# Designing a minibinder for a putative gamma-glutamylcyclotransferase

The target is a putative gamma-glutamylcyclotransferase from Sordariales, possibly a single domain.

Target sequence: MPSDPRPLFIYGALCAMPLLAWTMTGEATKIDQVRPLLRRAVVHGYKRCPLYGRDYPAAVPYANSSVDGYLLTPESTSQRRKLDDFEGEAYKIVQVAVTLDDGDGQSSGNIIEADMYVWDQNIETVDRGGRWDLDIFIEDRLEDRLDLFEGMELVGGGTDD

Starting binder: SEEMRRERREFNRLLQDLFYLLNYLKDKNRRRSIKEKFKKENKYLSSISDEEFLELKKRYQEIYDEILEEIEEEEEEEEEE

A model of the two together, with the target as the first chain:
Amino acid sequence: MPSDPRPLFIYGALCAMPLLAWTMTGEATKIDQVRPLLRRAVVHGYKRCPLYGRDYPAAVPYANSSVDGYLLTPESTSQRRKLDDFEGEAYKIVQVAVTLDDGDGQSSGNIIEADMYVWDQNIETVDRGGRWDLDIFIEDRLEDRLDLFEGMELVGGGTDD
Amino acid sequence: SEEMRRERREFNRLLQDLFYLLNYLKDKNRRRSIKEKFKKENKYLSSISDEEFLELKKRYQEIYDEILEEIEEEEEEEEEE
């Protein structure tokens, strides 16, 4: 039995649309192909933290905290594999309850079980007291990151099939 | 192979970390030189052997370590003032 890819909660650098597009399609300009796959969402019981020496964040278990991001619904196992390959060995995949944020604030409450990338390396690398901000990443780091990847082949995942 | 896929993922992560680290390097000519060297080498990554790839990855790990040390030395010089 073929299984549908599990939905994925994203909360870090992949939330920058050009980087998400590059990761999933190989072209940073194909934002229209990836944006419809996203719904705003929140995961409770975790904190998005900066990593020392890195410009990308990590989620770790953290009482009384939450992480805002997107529920991403891949259309194929190939799309899901590309996301997993991008995040690599630094994170493990855990199952979490994701609360959808439909933009009303008062009526959000749909809960969907999804996968989430959680830090799986040395905890001393995690700045648990700090704050990682997507808008600052987009403003300060995204262009350089896209320039790095512009010349690269898609990591590991390619366009199999 | 699955082992080589892991090696390529590690390389991509190393490059992300290196390019971020380069923002702290005061020597802008060295920063530019490293980025240009990578861009040239990147064109051929899919056509080199696994052994050549692993040697390239090792060279970039060495560059990362050198840049980190250089940044730490720059910080020590500023503290002495």

However plausible they seem, all structures and binding effects here are computed predictions, not measurements.

## Along the binder's first helix

Step 1. True or false: with E10R, the binder no longer binds the target as well as the incumbent (the best design so far, here the start).

Prediction: True, it binds less well. Binder E10 has no lasting target contact, and arginine only grazes target E89, so the contacts leave the loss unexplained. The mutation is dropped.

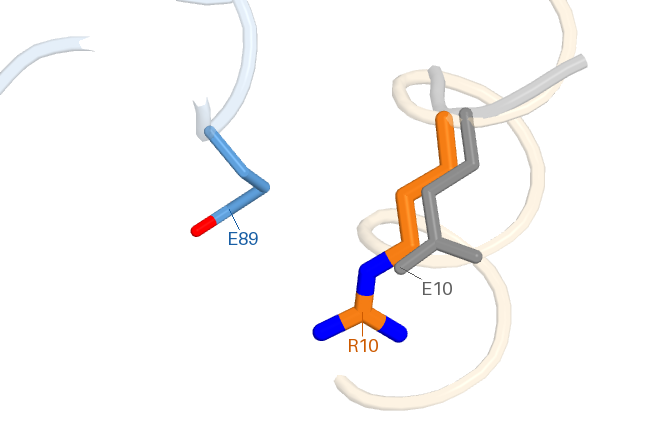
E10R near target E89, with the old side chain gray, the new one orange and target residues blue. Dashes in these pictures mark polar contacts in a single prediction; the description keeps to bonds found in a majority of the models.

Step 2. True or false: relative to the incumbent, N12F with I48V would favor binding.

Prediction: True. Binder N12 only skims target M152 and V155, whereas phenylalanine nestles against W22, F86, F149, M152 and L154. Loop position 48 makes no steady contact either way. Covering this hydrophobic patch probably explains the gain, though neither mutation is tested alone. Both are kept.

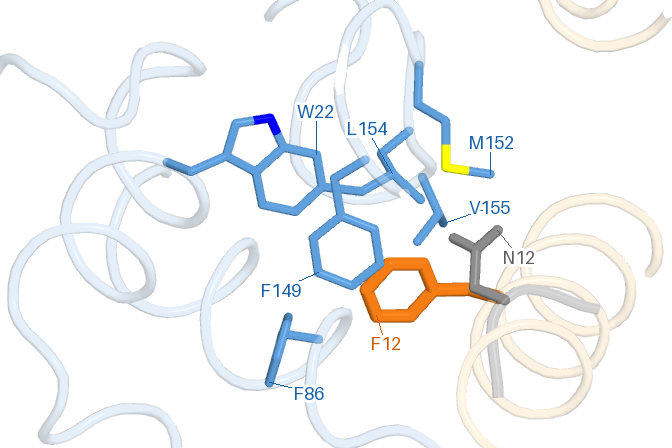
N12F among target W22, F86, F149, M152, L154 and V155.

Step 3. Would N23S be expected to raise or lower binding?

Prediction: Raise it, most likely. Asparagine and the smaller serine both merely brush target R141, so the contacts offer no reason. S23 joins the incumbent.

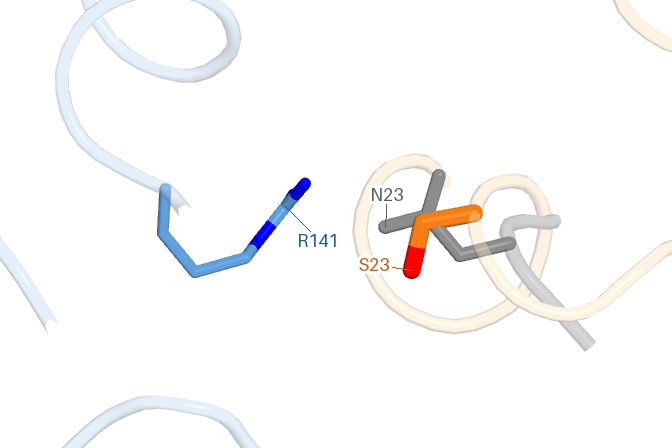
N23S beside target R141.

Step 4. Does R9Q with F11L weaken or strengthen binding?

Prediction: Neither; it's about steady. Binder R9 forms salt bridges with target D85 and E89 and leans on D85 and V155. Glutamine offers a hydrogen bond to D85 instead, and neither residue at 11 engages the target. The salt bridges may be dispensable, but the incumbent stays.

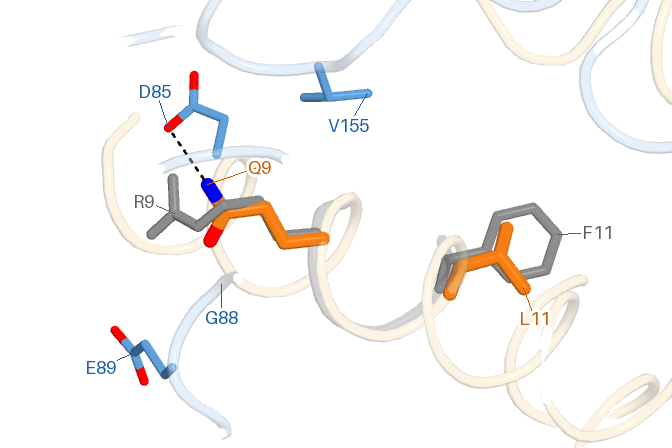
R9Q and F11L, with target D85, G88, E89 and V155.

## Helix 1 and the loop after helix 2

Step 5. Is binding worse or better with R9Q and N42L?

Prediction: Neither; roughly unchanged. Binder Q9 again trades salt bridges for a hydrogen bond to target D85, also resting against G88. In the loop, leucine settles on target M152, which N42 only grazed, while binder F38 leaves target L148. These shifts may cancel, and neither mutation is kept.

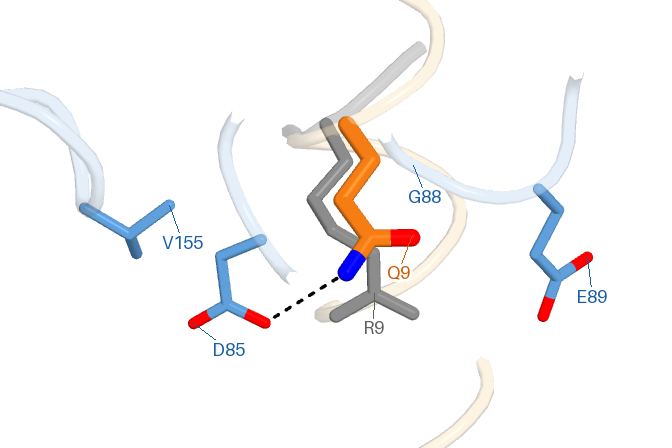
R9Q with target D85, G88, E89 and V155.

Step 6. Does E10R, made on the present incumbent, favor binding or disfavor it?

Prediction: Disfavors it. Neither side chain holds a target contact. One possible reason lies within the binder: glutamate can steady the helix by pairing with nearby R6 and R13, which arginine would repel. E10 stays.

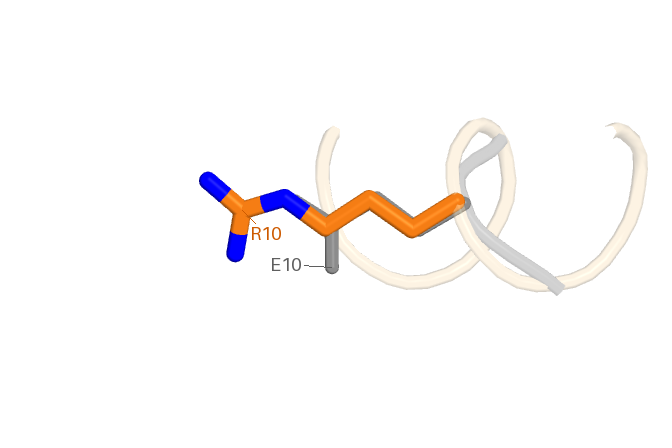
E10R, with no target residue close enough to draw.

Step 7. True or false: with N42L and S46M, the binder no longer binds as well as the incumbent.

Prediction: True, it binds far less well. Binder N42 skims target E150 through M152, and S46 has no steady partner; their replacements only brush G151 and E153. Binder L15 and F38 both lose target L148. Since N42L was tolerated in step 5, S46M or the combination may be disturbing the loop. Both are discarded.

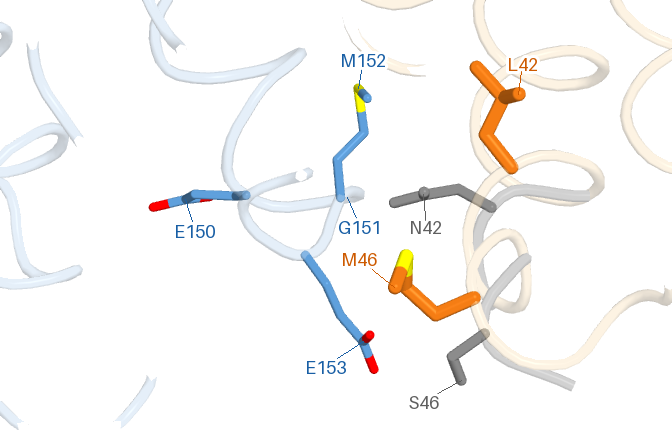
N42L and S46M near target E150, G151, M152 and E153.

## Opposite target D85 to E89 and R141 to L148

Step 8. True or false: relative to the incumbent, F19D with E81Q would favor binding.

Prediction: False; binding would be largely unaffected. Binder F19 lies against target L148. Aspartate keeps that contact and forms salt bridges with R141 and R145, but sits near the acidic D55 and D144, so attraction and repulsion may balance. The binder's terminal residue 81 has no steady contact in either form. The incumbent stands.

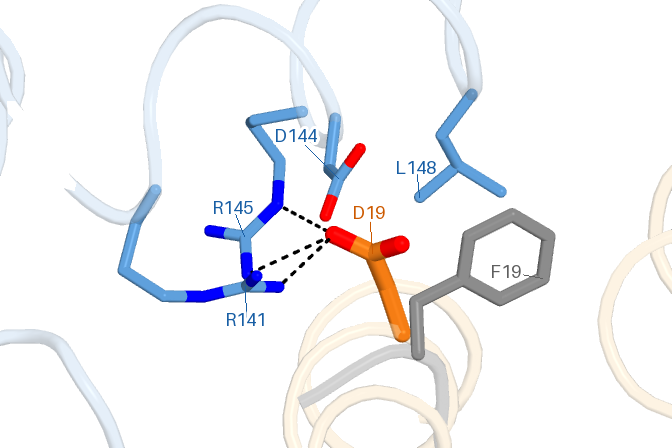
F19D with target R141, D144, R145 and L148.

Step 9. Would R6Q with R13K be expected to raise or lower binding?

Prediction: Neither; it would likely leave binding about the same. Binder Q6 rests on target E89, which R6 only grazed. K13 gives up arginine's contact with target Y56 and its hydrogen bonds to the F86 and E87 backbone, yet preserves the E87 salt bridge. Positive charge may be what matters most here. Neither mutation is adopted.

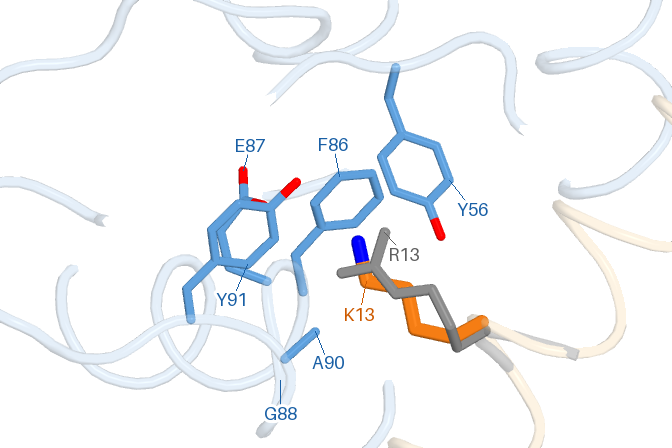
R13K with target Y56, F86, E87, G88, A90 and Y91.

Step 10. Does R9Q with F38H weaken or strengthen binding?

Prediction: Strengthens. Binder Q9 exchanges its salt bridges for a hydrogen bond to target D85 and lies against G88 and V155. On helix 2, F38 rested on target L148 and M152; histidine keeps M152 and, with its polar ring, hydrogen-bonds to the L148 backbone. The earlier neutral R9Q pairs point toward F38H, without isolating it. Both enter the incumbent.

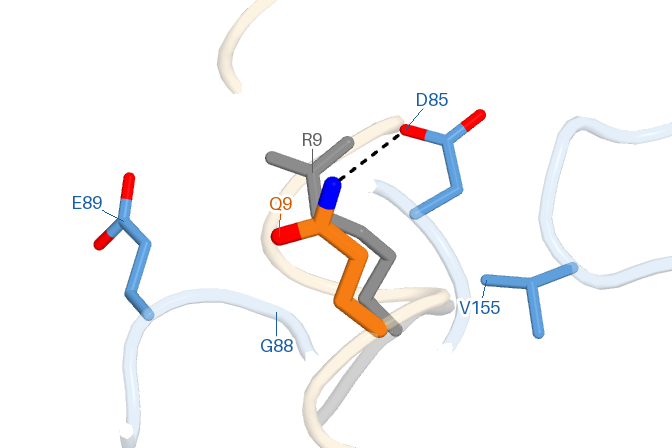
R9Q against target D85, G88, E89 and V155.

Step 11. Is binding worse or better with L15A and F19D?

Prediction: Worse. Binder L15 and F19 both cover target L148, which the short alanine hardly reaches. D19 retains L148 and pairs with R141, but lies near the like-charged D144. Binder H38 also loses its hydrogen bond and its M152 contact. Thinner hydrophobic cover may be the cost, and the pair is dropped.

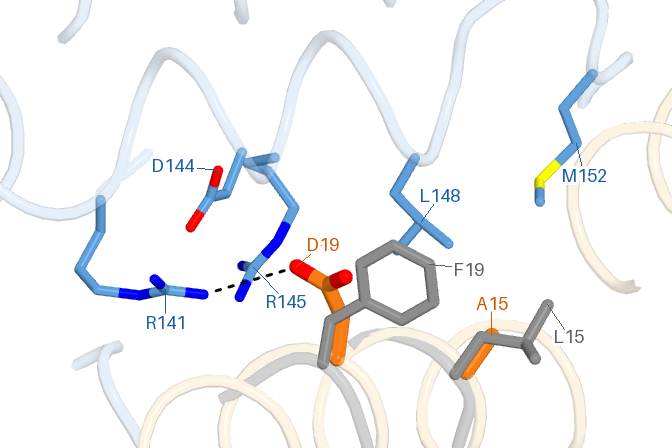
F19D and L15A with target R141, D144, R145, L148 and M152.

Step 12. Does F19D with S46M favor binding or disfavor it?

Prediction: Disfavors it. Binder D19 stays on target L148 and adds salt bridges to R141 and R145. However, methionine cannot reproduce the hydrogen bond that binder S46 now makes to target E153, and H38 loses its own to L148. Suspicion again falls on S46M, though it is never tried alone. The incumbent is unchanged.

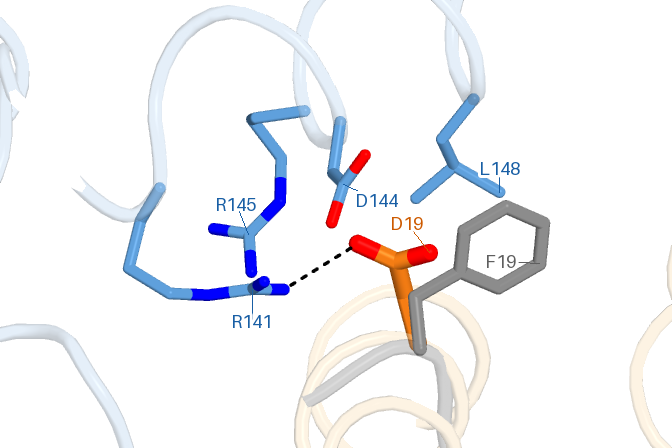
F19D beside target R141, D144, R145 and L148.

## Around target Y56, F86 and E87

Step 13. True or false: with Q16Y and K43T, the binder no longer binds as well as the incumbent.

Prediction: True, it binds much less well. Binder Q16 hydrogen-bonds to target R145 and lies against F149. Tyrosine also reaches Y56 and F86, but its R145 hydrogen bond involves backbone. In the loop, T43 loses lysine's light touch on target G151. Binder F12 shifts away from M152, so the bulky ring may crowd its neighbors. Neither mutation is retained.

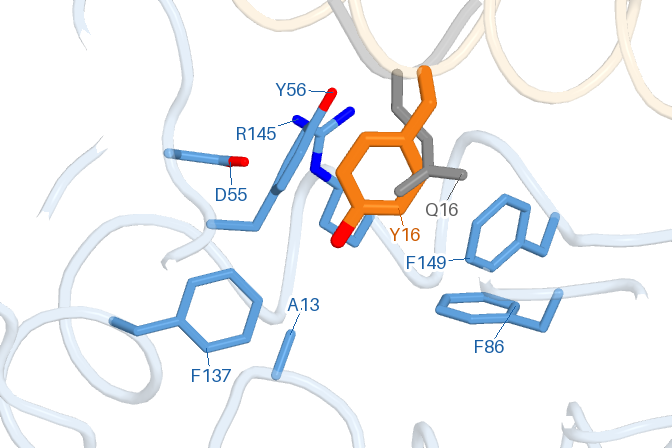
Q16Y among target A13, D55, Y56, F86, F137, R145 and F149.

Step 14. True or false: relative to the incumbent, R13E with L15F would favor binding.

Prediction: False; it would strongly disfavor binding. Binder E13 forfeits all of arginine's contacts with target Y56, F86 and E87, only skimming G88 and E89. F15 rests on target L148 as leucine did. Putting a negative charge opposite an acidic stretch is the likelier cause. Both are rejected.

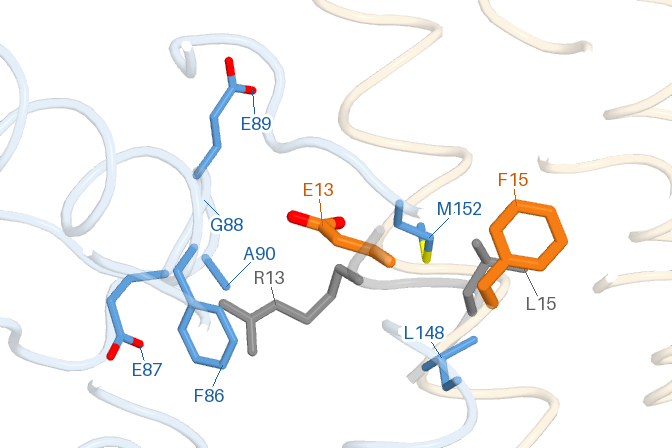
R13E and L15F with target F86, E87, G88, E89, A90, L148 and M152.

Step 15. Would R5G with R13E be expected to raise or lower binding?

Prediction: Lower it, and by a lot. Binder E13 again loses target Y56, F86 and E87. Glycine removes binder R5's salt bridge to target D85, along with its contact with the like-charged R81, and may loosen the helix. Binder Q9 loses D85 too. The two steep drops sharing R13E implicate the charge reversal, although R5G may contribute. The incumbent stays.

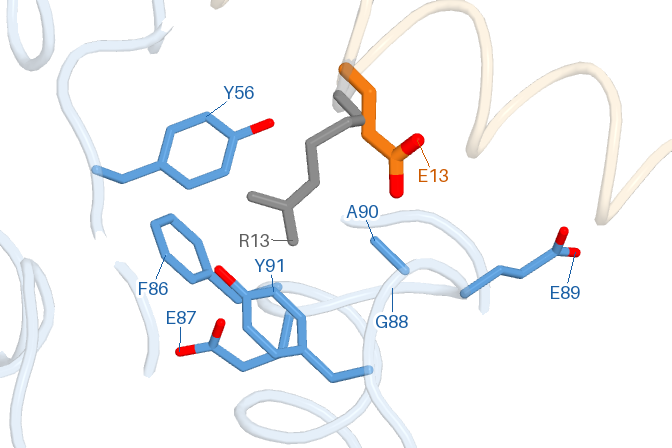
R13E with target Y56, F86, E87, G88, E89, A90 and Y91.

## The interface as a whole

The best design comes from step 10 and carries R9Q, N12F, N23S, F38H and I48V. It is predicted to bind far better than the start, with a confidently modelled interface.

Final binder: SEEMRRERQEFFRLLQDLFYLLSYLKDKNRRRSIKEKHKKENKYLSSVSDEEFLELKKRYQEIYDEILEEIEEEEEEEEEE

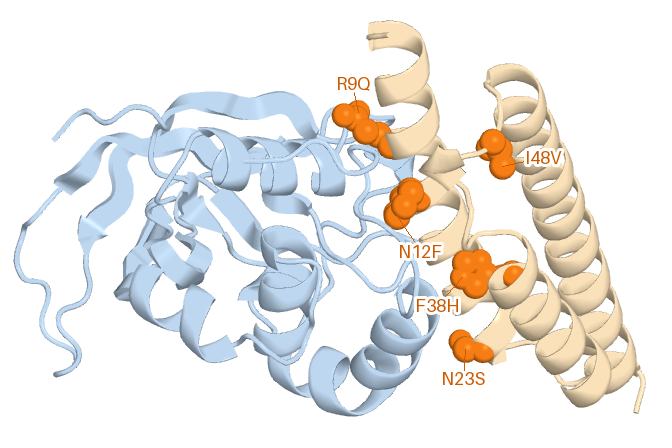
The final complex, with the target pale blue, the binder pale orange and side chains that differ from the start as orange spheres.

The predictions favor a binder whose first helix carries the interface: an aromatic at 12 against target F149, M152, L154 and V155, a positive residue at 13 facing E87, and hydrophobic cover for L148 from 15 and 19. Aspartate at 19 brings no evident gain. Glutamine suits 16, beside target R145, and suffices at 9, beside D85. Binder R5, D17, K35 and K39 pair with target D85, R54, D144 and D147 respectively, and Y20 lies across G53 to D55, though their individual worth is untested.

Further along the binder, the predictions favor histidine at 38, hydrogen-bonding to the target's L148 backbone, and serine at 46, reaching E153. Serine also helps at 23, for unclear reasons. They argue against arginine at 10 and, from paired mutations only, against glutamate at 13, methionine at 46, tyrosine at 16 and alanine at 15.